The starting design is an 87-residue minibinder that lays its first strand alongside a strand of its target, an Asp23/Gls24 family envelope stress response protein from an Oscillospiraceae bacterium.

Target sequence: MNGYYDNDESVGKVKISSDVIASIAENATMEIEGVDSVSTANIGIKGMLTKAKYKKPVKIEINDEMAKIEISIVVDQKARIPDLANAIQLNIKNAIQNMTGLTVLGVDVIIAGISPTNGKQK

Starting binder: SNLDEVFEIEMKIKSPDEEGPRELEIKVYTKNKKQRKEAKKFIKRLIKNVKELKGKASYVYKESEDELVLDIYFKNQEALDKFFKLQ

Binder residues M11 and I13 form backbone hydrogen bonds with target I111 and V109, and binder K12 makes a salt bridge with target E70. From the binder's second helix, F84 rests against target I81 and P82. Below, residues belong to the binder unless marked as the target's.

All structures and outcomes here are computed, so treat them as plausible predictions that no experiment has checked.

## Step 1: E8N

Loop residue E8 grazes target N42, G47 and M48. Would E8N strengthen the binder's grip?

Prediction: Yes, it strengthens binding.

N8 hydrogen-bonds to target N42 and settles against target M48, suggesting that a shorter, neutral amide suits this loop. E8N is carried forward.

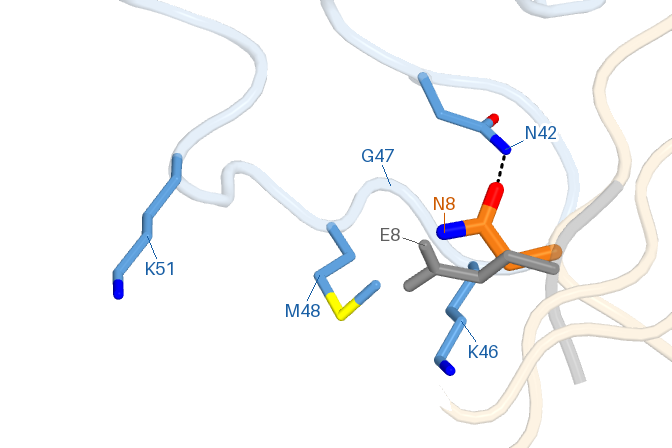
E8N near target N42, G47 and M48, with the old side chain gray, the new one orange and target residues blue. The close-ups each come from a single predicted structure, whose polar contacts are dashed; a bond that most other predictions lack is treated as absent in the text.

## Step 2: K12E, K14Y, F84M

K12 pairs with target E70, K14 touches target D108, and F84 meets target I81 and P82. How do K12E, K14Y and F84M change binding?

Prediction: They erode it severely.

No reliable bound arrangement emerges. Removing lysines and adding an acid beside an acidic patch probably causes repulsion, though F84M may contribute.

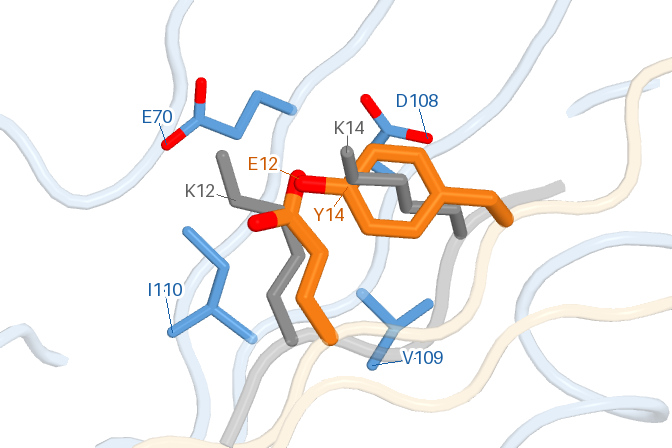
K12E and K14Y beside target E70, D108 and I110.

## Step 3: D4E, I13M, D81T

D4 touches target I45 and I114, I13 meets target A85, and D81 sits near the like-charged target D83. Is complex formation favoured by D4E, I13M and D81T?

Prediction: It is strongly disfavoured.

The binder shifts, and E4 only brushes target I45, while M13 preserves the old contacts. Any charge relief from T81 is apparently outweighed.

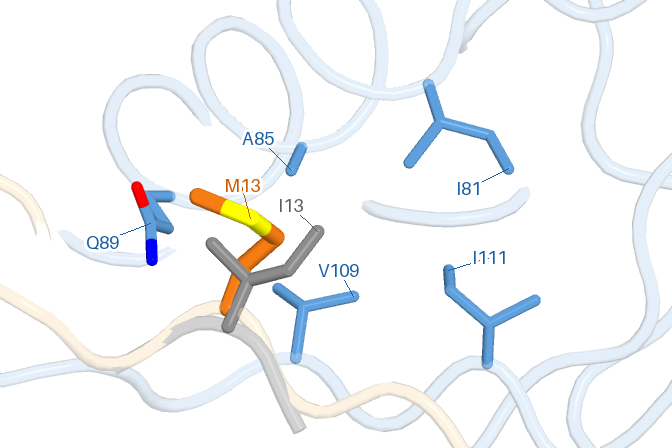
I13M among target I81, A85, Q89 and V109.

## Step 4: N8D, K12A, I13H

N8 bonds to target N42, K12 to target E70, and I13 lies against target A85. With N8D, K12A and I13H, would this be a poorer binder?

Prediction: Yes, a far poorer one.

The binder cannot be placed with confidence. Losing the salt bridge and putting polar histidine in a greasy site are both plausible causes.

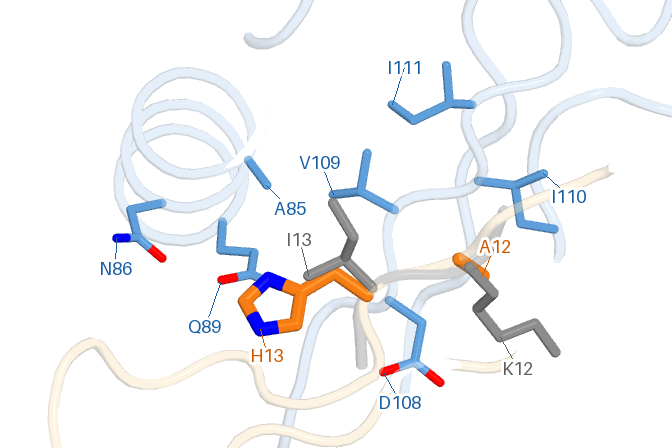
I13H and K12A, laid onto the earlier pose, near target A85, D108 and I110.

## Step 5: L3F, Y29F, K31A

L3, in a loop, and Y29, on the second strand, make no lasting target contact, while K31 touches target M48. Before L3F, Y29F and K31A go on the order sheet, do they hurt binding?

Prediction: No, they help.

None of the new residues steadily touches the target, so contacts don't explain the gain. All three join E8N in the best design so far.

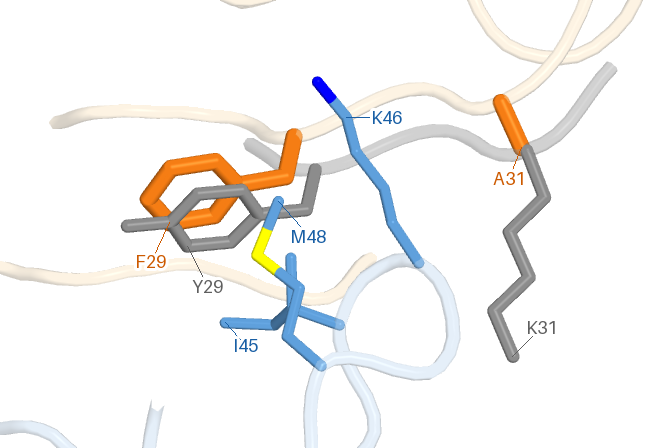
Y29F and K31A with target I45, K46 and M48.

## Step 6: K14S

K14, just past the first strand, leans on target D108. Would K14S tighten the grip?

Prediction: No, it weakens it.

S14 hydrogen-bonds to target D108, but neighbouring S15 loses its packing against target G106 and V107. A long, positive side chain may suit this acidic spot better.

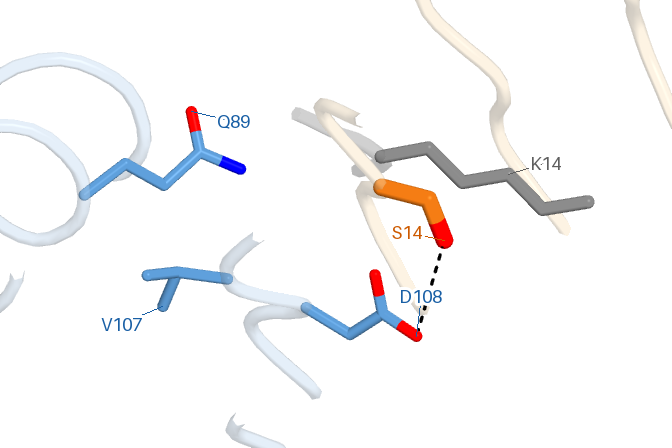
K14S beside target V107 and D108.

## Step 7: E65L

Loop residue E65 has no regular partner on the target. How does E65L change binding?

Prediction: It leaves binding about as is.

L65 finds no partner either, which probably explains the indifference. The mutation is not kept.

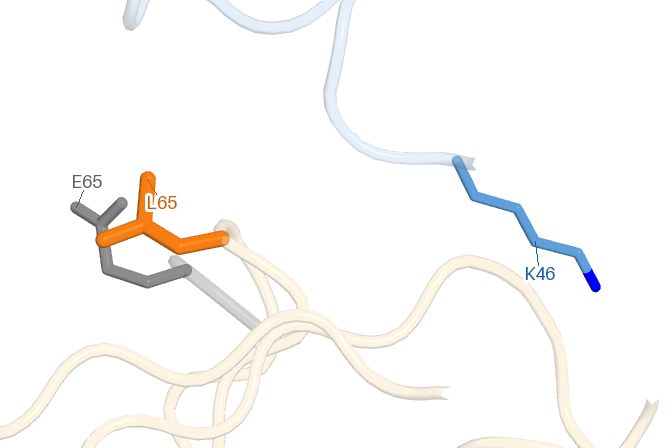
E65L with target K46.

## Step 8: I13L

I13 touches target A85, and its backbone bonds to target Q89 and V109. Is complex formation favoured or disfavoured by I13L?

Prediction: Neither; it is essentially unaffected.

L13 keeps those contacts and also reaches target I81 and I111. Isoleucine seems to fill this hydrophobic site well enough, and it stays.

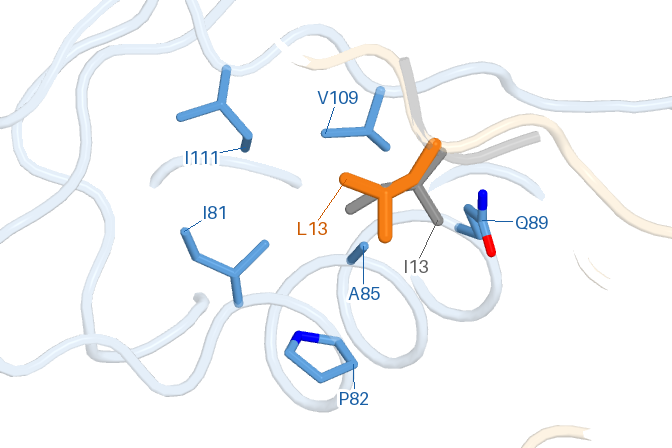
I13L among target I81, A85 and I111.

## Step 9: M11F

M11 lies against target I111 and pairs with its backbone. Suppose M11F were present: would the binder be poorer?

Prediction: Yes, much poorer.

F11 retains both interactions, but D4 leaves target I114, F3 moves onto target I81 and I114, and R22 bonds to target N86. Perhaps the rigid ring fits badly where flexible methionine can adapt.

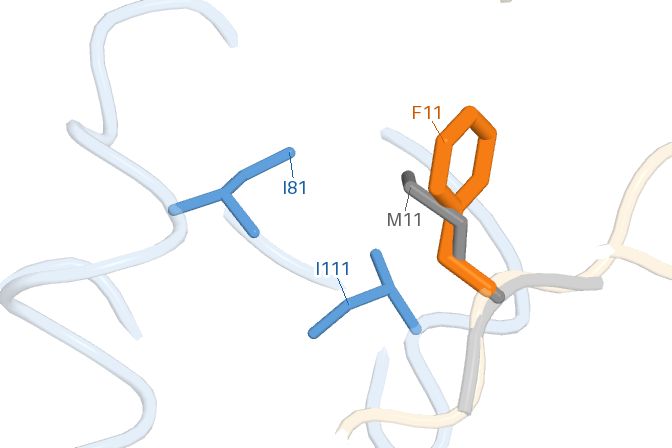
M11F beside target I81 and I111.

## Step 10: E10I, L80K, F84M

E10 rests on target I110, L80 skims target P82, and F84 covers target I81 and P82. Before we order E10I, L80K and F84M, do they hurt binding?

Prediction: Yes, binding suffers badly.

No convincing complex forms. Adding charge and removing a ring may spoil the helix's hydrophobic face, though E10I could also be responsible.

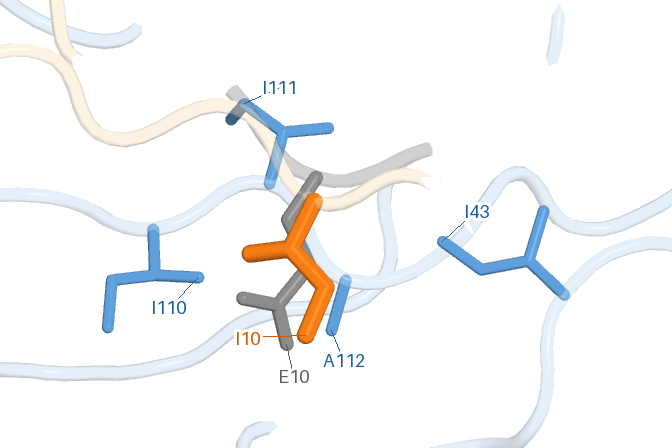
E10I near target I110 and A112.

## Step 11: I9Y, E10L, K12H

Along the first strand, I9 brushes target I111 and A112, E10 meets target I110, and K12 pairs with target E70. Would I9Y, E10L and K12H strengthen the grip?

Prediction: No, they weaken it.

Y9 grazes target I114, L10 moves to target A112, and H12 hydrogen-bonds to target D108. The salt bridge disappears, as does I13's bond to target Q89, and these losses likely outweigh the gains.

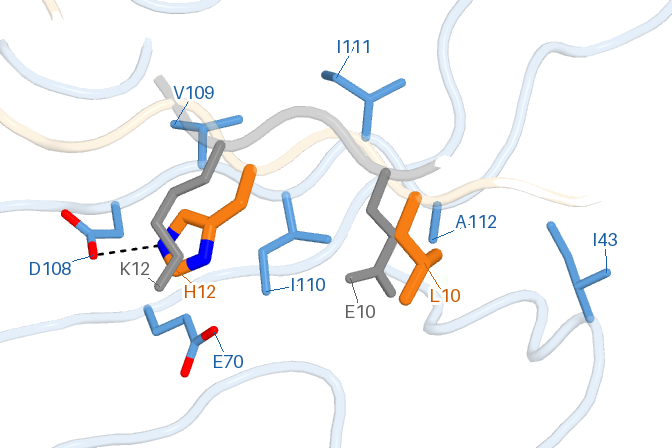
K12H and E10L near target E70, D108, I110 and A112.

## Step 12: I13F

I13 faces A85 on the target's helix. What does I13F do to binding?

Prediction: It leaves binding roughly unchanged.

The ring adds contact with target I81, P82 and I111, and the backbone bonds hold. As with leucine, the site appears to accept extra contact without rewarding it, so I13 remains.

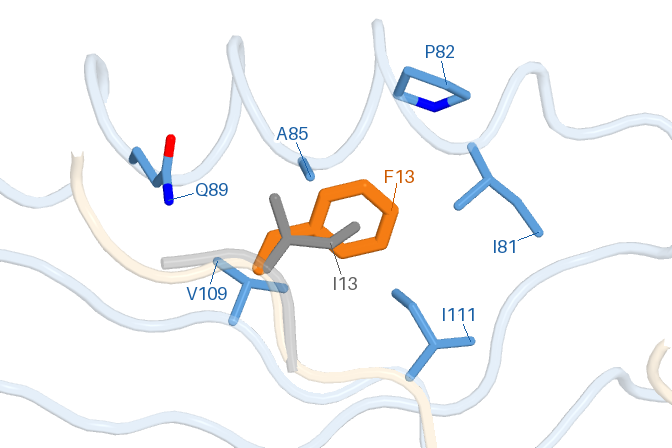
I13F among target I81, P82, A85 and I111.

## Step 13: F29M, T30N, Q77E

Second-strand residues F29 and T30 lack steady target contacts, and helix residue Q77 lightly touches target P82 and N86. Do F29M, T30N and Q77E favour complex formation?

Prediction: No, they strongly disfavour it.

E77 and R22 hydrogen-bond to target N86, but the binder shifts and D4 loses target I114. The second-strand mutations might disturb the fold supporting the interface.

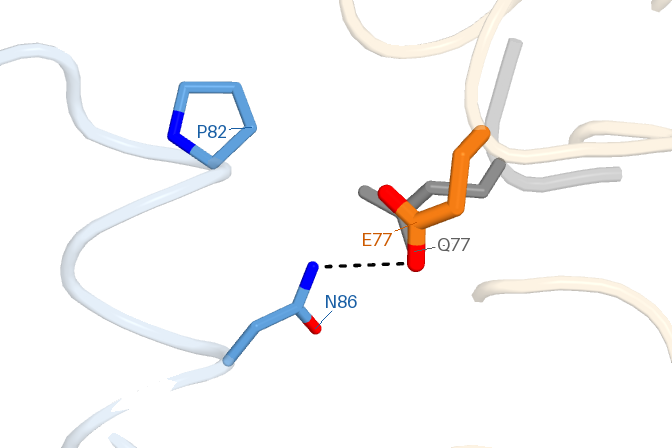
Q77E beside target P82 and N86.

## Step 14: D4P, I13V, S15T

D4 touches target I114, I13 target A85, and S15 target G106 and V107. Would D4P, I13V and S15T make a poorer binder?

Prediction: Yes, a far poorer one.

P4 loses hold of the target, and T15 still bonds to target V107 but no longer nestles against it. V13 keeps the old contacts, so the loop mutations are suspects, although valine's smaller size could matter too.

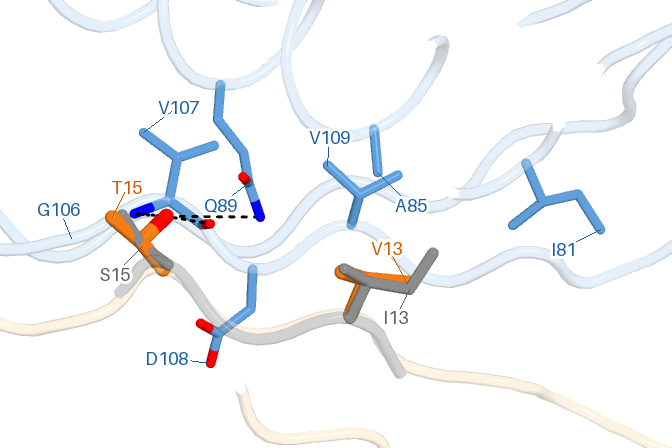
I13V and S15T near target A85, G106 and V107.

## Step 15: I13V, F29M, L80F

I13 meets target A85, F29 has no stable target contact, and L80 just reaches target P82. Before ordering I13V, F29M and L80F, should we expect harm to binding?

Prediction: Yes, it suffers greatly.

F80 presses on target P82 and V13 holds its contacts, but D4 loses target I114. I13V and F29M each appear in an earlier heavy loss, yet neither is tested alone.

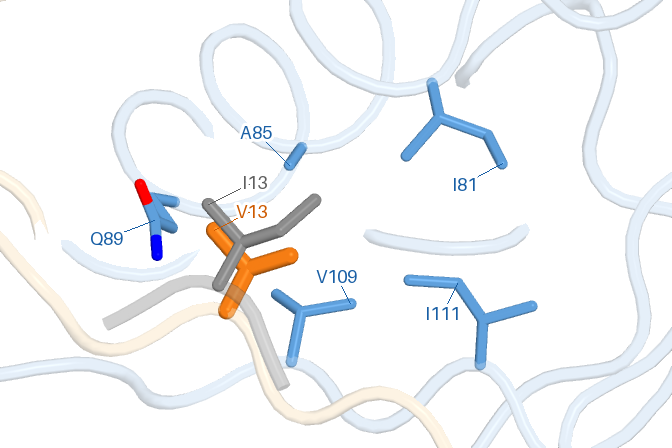
I13V among target I81, A85 and V109.

## Step 16: I9L

I9 makes only glancing contact with target I111 and A112. Would I9L strengthen the grip?

Prediction: No, binding stays roughly where it was.

L9 merely brushes target A112, as might be expected of a conservative swap at the interface's edge. It is not kept.

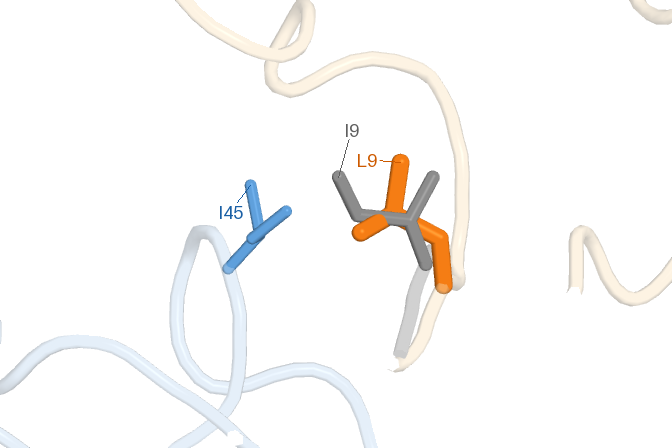
I9L with target I45.

## What this target wants

The best design overall carries L3F, E8N, Y29F and K31A. It is predicted to bind far better than the start, with a confidently modelled interface.

Final binder: SNFDEVFNIEMKIKSPDEEGPRELEIKVFTANKKQRKEAKKFIKRLIKNVKELKGKASYVYKESEDELVLDIYFKNQEALDKFFKLQ

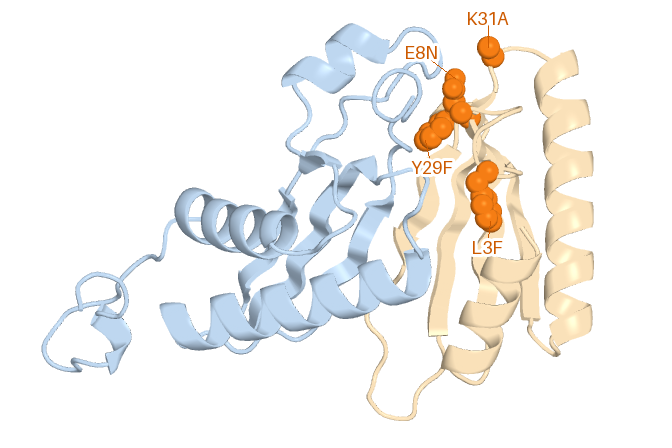
The final complex, with the target pale blue, the binder pale orange and mutated side chains as orange spheres.

The predictions favour a binder strand that pairs with target V109 and I111 through the backbone of positions 13 and 11. Position 11 prefers methionine to phenylalanine, while position 13 accepts isoleucine, leucine or phenylalanine about equally. Lysines at 12 and 14 suit the acidic target E70 and D108, though only K14 is tested alone.

Around that strand, the models favour neutral asparagine at 8 for target N42 and M48. They also retain D4 by target I114, E10 by target I110, S15 by target G106 and V107, and aromatic F84 over target I81 and P82. L3F, Y29F and K31A help as a group, for reasons that remain unclear.

The predictions argue against M11F and K14S and, less certainly, against combinations that remove K12 or F84 or introduce I13V or F29M. A new hydrogen bond is not enough reason to keep a mutation, since several variants gain one and are still predicted to bind worse.